A ranked series of nanobody mutants against a DUF2653 family protein

The starting design was a 123-residue nanobody that sat against strands of its target, a DUF2653 family protein, with CDR3 reaching over to nearby helical residues. Nothing here was measured: every structure and every effect on binding is a prediction.

Target: MSLTVLSMDEIINAICLHMAERKGVQATDVQVELSWEEDTGYTAEVWTQGRSQYIVESNIIEAILRYLHTEYNIRAYREDVRLELDEEITAVVHG

Starting design: QLQLVESGGGLVQPGGSLRLSCEASGFTVRYYVMGWYRQAPGKQRELVAFITRVGSTEYADSVKGRFTISRDNAKNTVYLQMNSLRPEDTAIYYCAKVSFIKAGGPADDYTYWGKGTPVTVSS

Predicted complex (target, then binder):
Amino acid sequence: MSLTVLSMDEIINAICLHMAERKGVQATDVQVELSWEEDTGYTAEVWTQGRSQYIVESNIIEAILRYLHTEYNIRAYREDVRLELDEEITAVVHG
Amino acid sequence: QLQLVESGGGLVQPGGSLRLSCEASGFTVRYYVMGWYRQAPGKQRELVAFITRVGSTEYADSVKGRFTISRDNAKNTVYLQMNSLRPEDTAIYYCAKVSFIKAGGPADDYTYWGKGTPVTVSS
């Protein structure tokens, strides 16, 4: 079992790849703004083809899990992922 | 140059306590996820505990309630307080610094390991 830590840039990459696949567009066509708010927790605003949608923490974690598996061959579960906010939003994954 | 120096290991009787220290140089522990791992002879290295940048902690089930990880940022040091020690806690204990992974970079190991400090729990 190991620890993996994703920076905000890596989480954004994960979301871009995940949403590009779901929307049938290129990852470079996806823009993501990752944020935390007291009332809503962790969310991302995702822009594709001039439109935006919001995804919630469970969707962000799903994107992270897929990214770790596809890009790094790391298998983790939802309960192994912790989003945290310090100077930026990061993910700590133990699996 | 980056160093992790573990200390505080040794021989202790079952039920005893030890405090391990990991003094870091070449980087600031505050900015990284820091962990303690252990490796018993003939076994895989296993995660024991970690402390995140925001101070959140997690523990392996086998040590919950007995071990406490902590961090002193002023001393650039991470600790593992080990109480109620059992013979199955016998292992070499390693401090680890976990860096962020990077897409598009080489597939390098993003964990830096110390040299370890041995702990023996025996009658």
């Amino acid at each position: 079992m190991s620890l993996t830590v994703l920076s905000m840039d890596e989480i954004i990459n994960a979301i871009c790849l995940h949403m590009a696949e779901r929307k049938g567009v290129q990852a470079t066509d996806v823009q993501v703004e990752l944020s935390w708010e007291e009332d809503t927790g962790y969310t991302a605003e995702v822009w594709t083809q001039g439109r935006s949608q919001y995804i919630v923490e469970s969707n962000i974690i799903e994107a992270i899990l897929r990214y770790l598996h596809t890009e790094y061959n790391i298998r983790a579960y939802r309960e192994d992922v912790r989003l945290e906010l310090d100077e930026e939003i990061t993910a700590v994954v133990h699996g | 140059q980056l160093q992790l120096v573990e200390s505080g290991g040794g021989l202790v009787q079952p039920g005893g306590s030890l405090r391990l220290s990991c003094e870091a140089s070449g980087f600031t522990v505050r900015y990284y996820v820091m962990g303690w791992y252990r490796q018993a002879p003939g076994k895989q290295r296993e995660l024991v505990a970690f402390i995140t940048r925001v101070g959140s902690t997690e523990y392996a089930d086998s040590v919950k309630g007995r071990f406490t990880i902590s961090r002193d940022n002023a001393k650039n040091t991470v600790y593992l307080q080990m109480n109620s020690l059992r013979p199955e806690d016998t292992a070499i204990y390693y401090c680890a610094k976990v860096s962020f992974i990077k897409a598009g970079g080489p597939a390098d190991d993003y964990t830096y390991w110390g040299k370890g400090t041995p702990v023996t729990v025996s009658s």

Numbering is sequential along each chain and follows no antibody scheme. Binder Val33, Leu47, Phe50 and Val98 covered a hydrophobic patch formed by target Leu3, Val5 and Val92. Polar residues of CDR1 and CDR2 met target Arg82, Glu84 and Asp86, while CDR3 ran along the target's N-terminal strand toward its Tyr72. This design was the initial running best.

The first mutant had arginine in place of Ser56, a CDR2 residue that rested against target Arg82. With this mutation, the binder was predicted to bind far less avidly. No reliable pose emerged. Positive charge beside target Arg82 may have been costly with the rest of the binder unchanged.

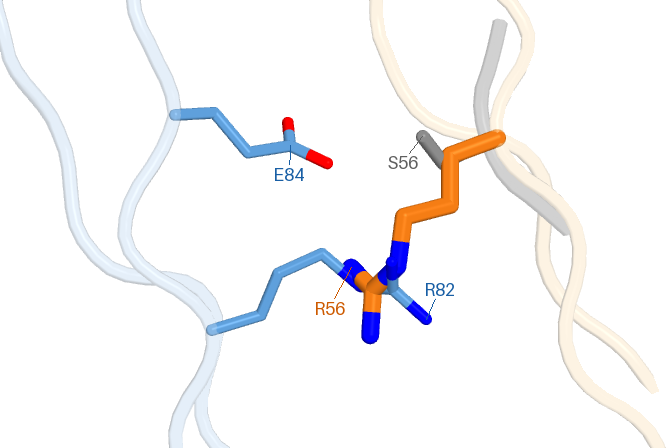
Arginine (orange) in place of Ser56 (gray), overlaid on the starting pose, with target Arg82 and Glu84 in blue. Only one of the repeated predictions is pictured each time, with dashes for its possible hydrogen bonds; only those that persist from model to model count as bonds in the text.

Next came proline in place of Lys102 in CDR3, whose backbone hydrogen-bonded to target Tyr72. The modelled complex was much looser than with the running best, and its geometry was uncertain. Proline lacks an amide hydrogen and restricts the backbone, so it may have disturbed the loop's approach to that tyrosine.

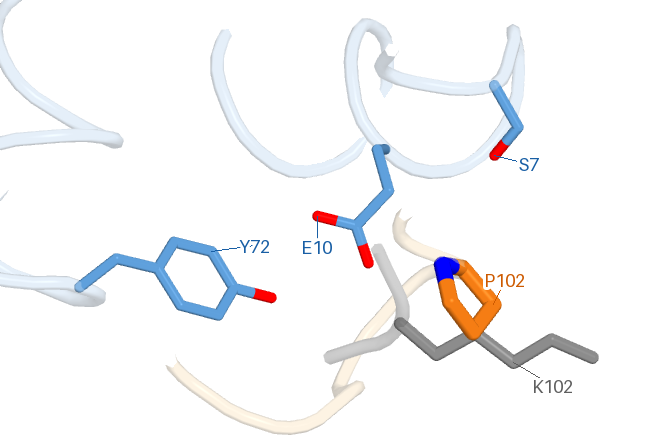
Proline in place of Lys102, with target Ser7, Glu10 and Tyr72.

The third mutant had leucine in place of Val33, which packed from CDR1 against target Val5 and Val92. For predicted binding, this was severely detrimental. The new contacts could not be established, but the longer side chain plausibly crowded a snug spot on the strands.

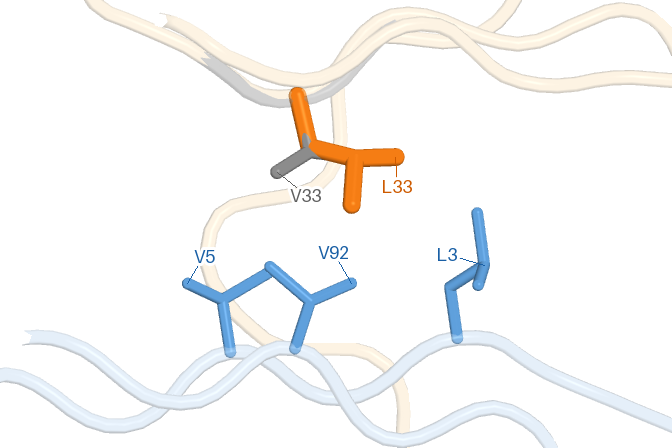
Leucine in place of Val33, overlaid beside target Leu3, Val5 and Val92.

Arginine was then tried in place of Ile101, which lay against target Thr4, Leu6 and Tyr72 and shared a backbone hydrogen bond with target Val5. The computed consequence was greatly weakened binding, without a dependable pose. A long, charged side chain probably suited this largely nonpolar niche between strand and helix poorly.

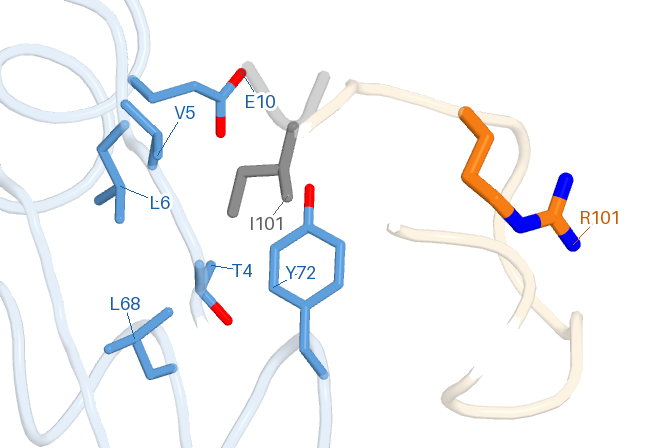
Arginine in place of Ile101, overlaid beside target Thr4, Val5, Leu6, Glu10, Leu68 and Tyr72.

The fifth mutant combined arginine in place of Ser56 with prolines in place of Ile101 and Ala103. The serine had touched target Arg82, the isoleucine had paired with the N-terminal strand, and the alanine's backbone had bonded to target Glu10 and Tyr72. With these mutations, the binder was expected to bind far less avidly. Its placement was unresolved. The prolines may have disrupted backbone bonding, though the arginine alone had already been damaging.

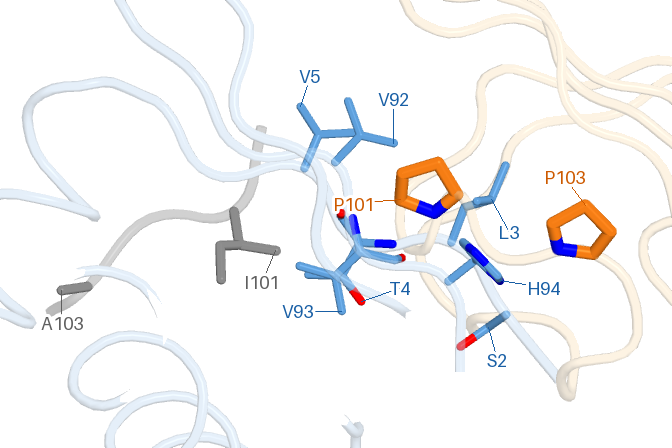
Prolines in place of Ile101 and Ala103, overlaid with target Ser2 to Val5 and Val92 to His94.

Another combination put leucine in place of Arg53, isoleucine in place of Ser56 and tryptophan in place of Phe100. The arginine had formed a salt bridge with target Asp86, the serine had met target Arg82, and the phenylalanine had covered target Val5, Leu6, Ser7 and Thr90. The predicted complex was far looser than with the running best and had no trustworthy arrangement. Lost charge pairing or added bulk could have been responsible, but the effects were inseparable.

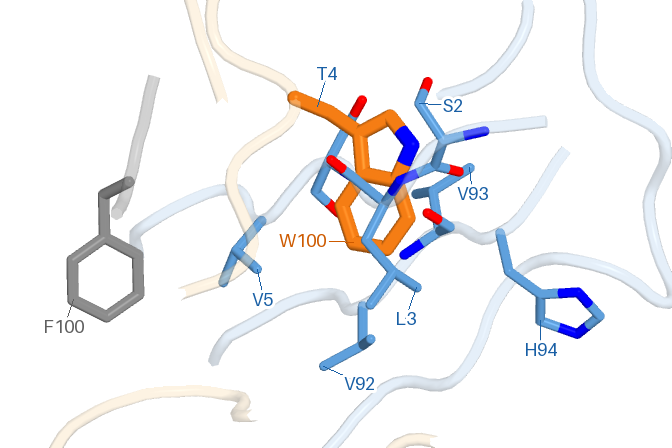
Tryptophan in place of Phe100, overlaid with target Ser2 to Val5 and Val92 to His94.

The seventh mutant had only valine in place of Phe100, removing the ring from target Val5, Leu6, Ser7 and Thr90. For modelled binding, the mutation was strongly detrimental. Without a settled pose the reason was unclear, although valine's branching next to the backbone may have fitted this part of the loop badly.

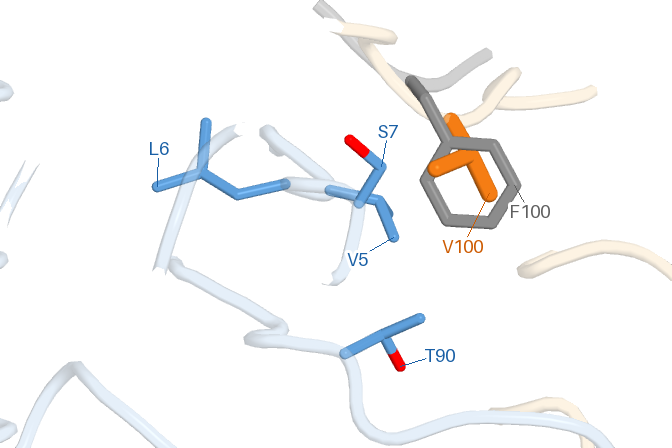
Valine in place of Phe100, with target Val5, Leu6, Ser7 and Thr90.

Threonine followed in place of Ser99, a CDR3 residue that only grazed target Val5. The predicted consequence was much weaker binding. No new contacts could be assigned, and the faint original one did not explain so large a loss.

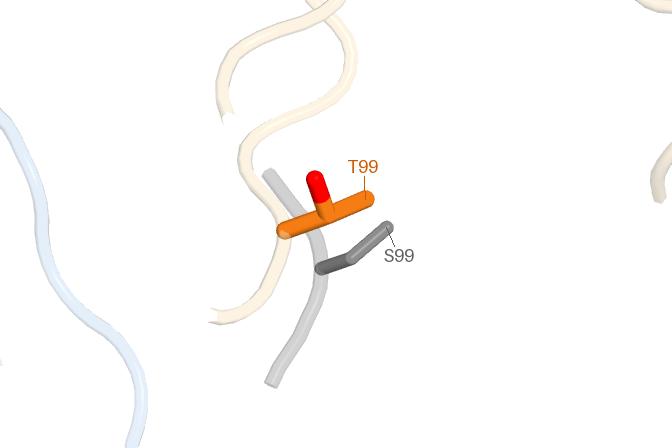
Threonine in place of Ser99, overlaid on the starting pose, with no target residue near enough to draw.

The ninth mutant put tyrosine in place of the same Ser99, at the fringe of target Val5. With tyrosine, the binder was computed to bind far less avidly, and it could not be placed reliably. Since both a modest and a large increase in size fared badly, the loop's shape may have depended on a small residue here.

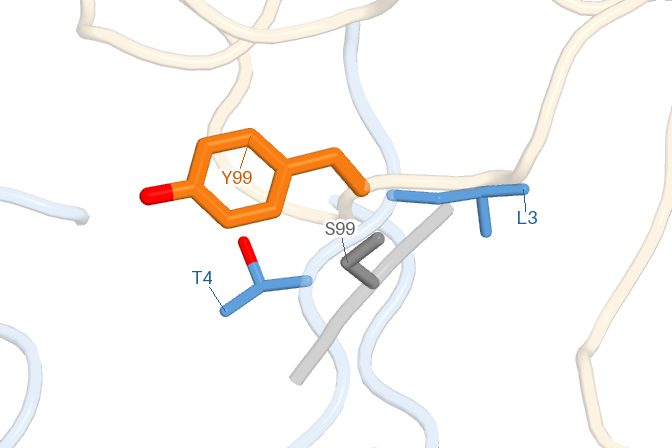
Tyrosine in place of Ser99, overlaid beside target Leu3 and Thr4.

Next were alanine in place of Arg53, isoleucine in place of Val54 and proline in place of Ala103. The arginine had paired with target Asp86, the valine had leaned on target Glu84 and Asp86, and the alanine's backbone had bonded to target Glu10 and Tyr72. The modelled complex was much looser than with the running best, with its pose in doubt. The missing salt bridge or a constrained CDR3 may have contributed, but neither was isolated.

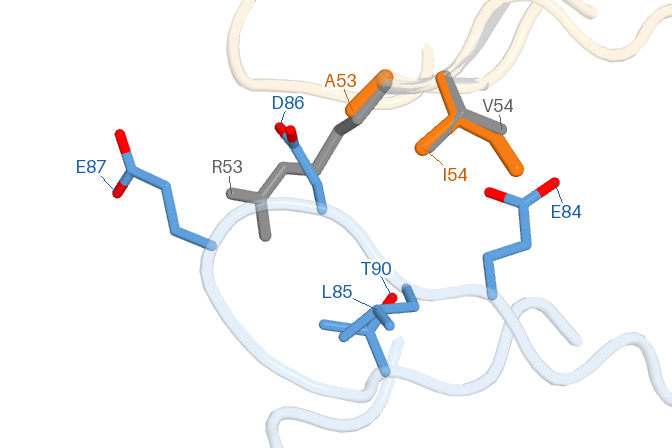
Isoleucine in place of Val54 and alanine in place of Arg53, overlaid with target Glu84 to Glu87 and Thr90.

The eleventh mutant had serine in place of Glu58, which lay against target Arg82 in a salt bridge and hydrogen-bonded to target His94. For predicted binding, this was highly detrimental, and no clear pose remained. Short, neutral serine probably could not supply polar contacts that mattered in the starting design's setting.

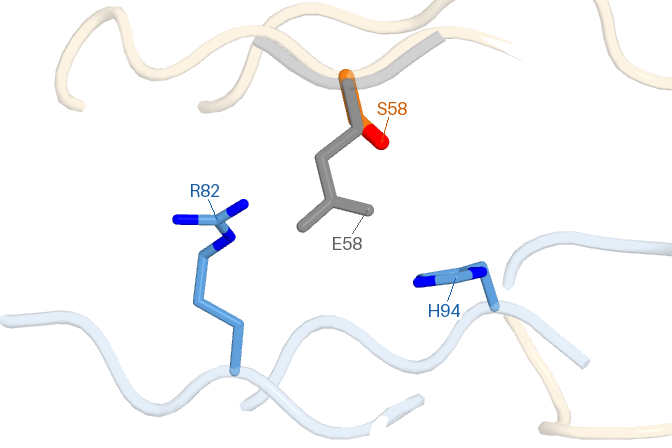
Serine in place of Glu58, overlaid beside target Arg82 and His94.

Tyrosine was then put in place of Arg30, the CDR1 salt-bridge partner of target Asp86. The expected consequence was sharply weakened binding. The tyrosine's contacts were uncertain, but the result suggested that this acidic target loop favored a positive partner.

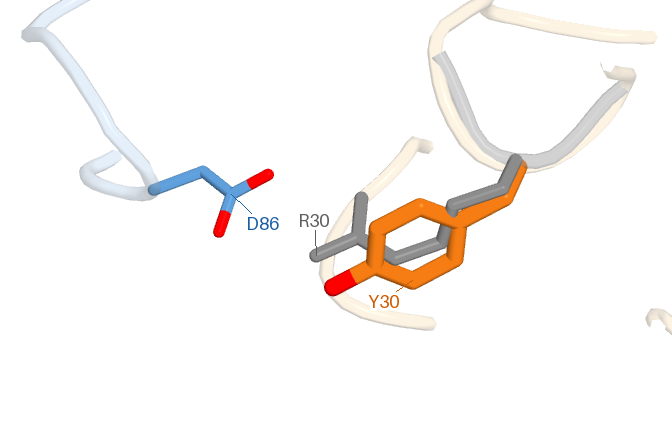
Tyrosine in place of Arg30, overlaid beside target Asp86.

The thirteenth mutant carried leucine in place of Val33, isoleucine in place of Val98 and asparagine in place of Lys102. Between them the valines had covered target Leu3, Val5 and Val92, while the lysine's backbone had bonded to target Tyr72. With these mutations, the binder was predicted to bind far less avidly, so the starting design remained the running best. No credible pose resulted. The leucine had been harmful alone and may have sufficed, leaving the other two mutations unjudged.

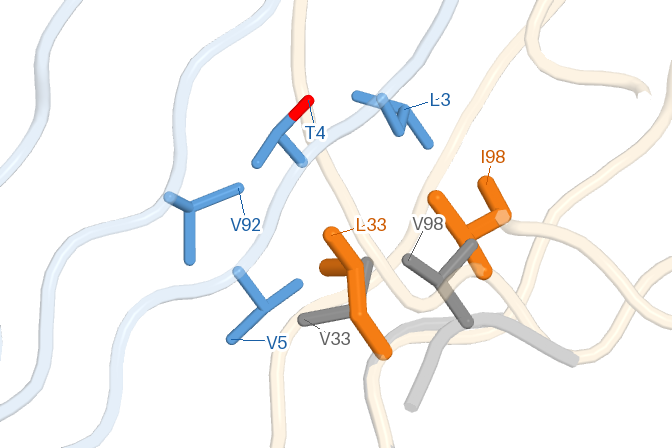
Leucine in place of Val33 and isoleucine in place of Val98, overlaid with target Leu3, Thr4, Val5 and Val92.

The fourteenth mutant carried serine in place of Tyr31, arginine in place of Ser56 and proline in place of Phe100. The tyrosine had brushed target Glu87, the serine had rested on target Arg82, and the phenylalanine had covered target Val5, Leu6, Ser7 and Thr90. The predicted complex was tighter than with the running best, and all three mutations were carried forward.

Binder Ser31 made no lasting contact, and Pro100 sat against target Val5 and Ser7. Binder Arg56 formed a salt bridge with target Glu84 while lying against target Arg82 despite their like charges. Packing on target Asp86 passed from binder Val54 to Arg53, and binder Glu58 lost its salt bridge to target Arg82. Proline may have stiffened CDR3 in a useful shape, and the new bridge may have offset the repulsion, but no single mutation could be credited. The same arginine had fared very badly alone, so its effect apparently depended on its companions.

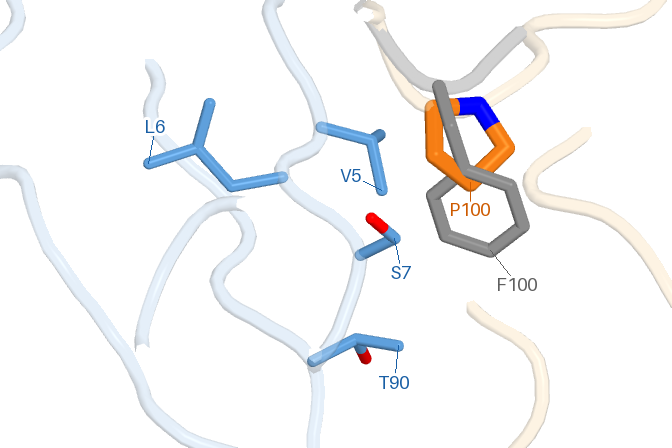
Proline in place of Phe100, with target Val5, Leu6, Ser7 and Thr90.

On that background came isoleucine in place of Thr111, a CDR3 residue with no persistent target contact. For computed binding, the mutation was beneficial, and it joined the running best. The isoleucine lightly touched target Leu3, perhaps extending the nonpolar cover of that strand, though so faint a contact was a partial explanation at most.

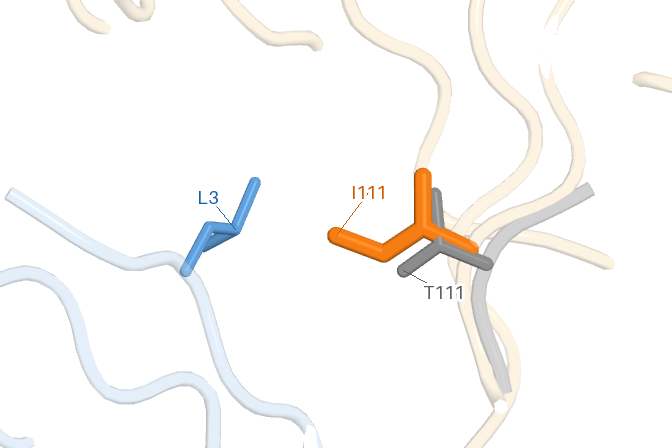
Isoleucine in place of Thr111, with target Leu3.

Valine was then tried in place of Gly105, which skimmed target Tyr72 from CDR3. The predicted consequence was strengthened binding, and the mutation was kept. Valine touched that tyrosine only faintly too, so contacts did not explain the gain. Replacing flexible glycine may have steadied the loop.

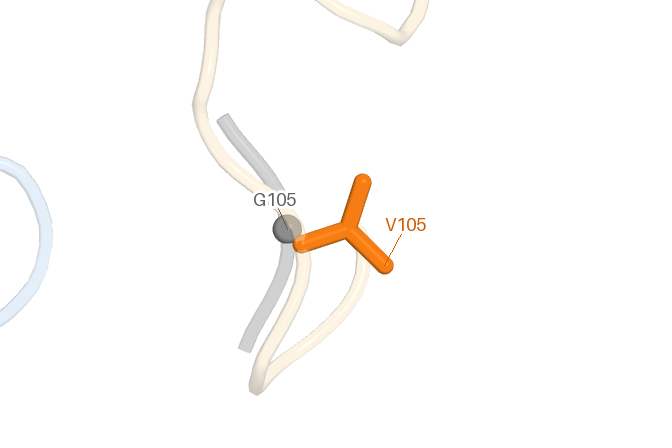
Valine in place of Gly105, with no target residue near enough to draw.

This mutant was the overall best, ranking far above the start with a confidently predicted interface. It carried Ser31, Arg56, Pro100, Val105 and Ile111.

Final design: QLQLVESGGGLVQPGGSLRLSCEASGFTVRSYVMGWYRQAPGKQRELVAFITRVGRTEYADSVKGRFTISRDNAKNTVYLQMNSLRPEDTAIYYCAKVSPIKAGVPADDYIYWGKGTPVTVSS

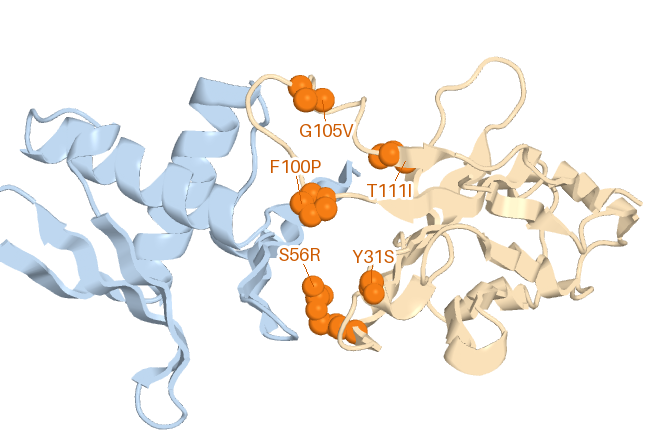
The final complex, with the target pale blue, the binder pale orange and side chains that differ from the start as orange spheres.

Overall, the predictions favored a close nonpolar fit over target Leu3, Val5 and Val92, supplied by binder Val33, Leu47, Phe50 and Val98. In CDR3 they favored hydrophobic Ile101 between strand and helix, along with backbone hydrogen bonds from binder 101 to target Val5 and from binder 102 and 103 to target Tyr72. Binder Tyr110 also bonded to the backbone of target Leu3 in the final model, and branched nonpolar residues were preferred at the peripheral binder positions 105 and 111.

Opposite the target's acidic Asp86 and Glu87 loop, the favored design kept arginines at 30 and 53, while binder Thr52 and Arg56 engaged target Glu84. Binder Ser31, Arg56 and Pro100 were supported only as a set, and Glu58 mattered at the start although it was no longer among the final contacts. On the starting background, the predictions argued against enlarging binder 33 or 99, removing the charge at 30, or placing valine at 100, arginine at 101 or proline at 102.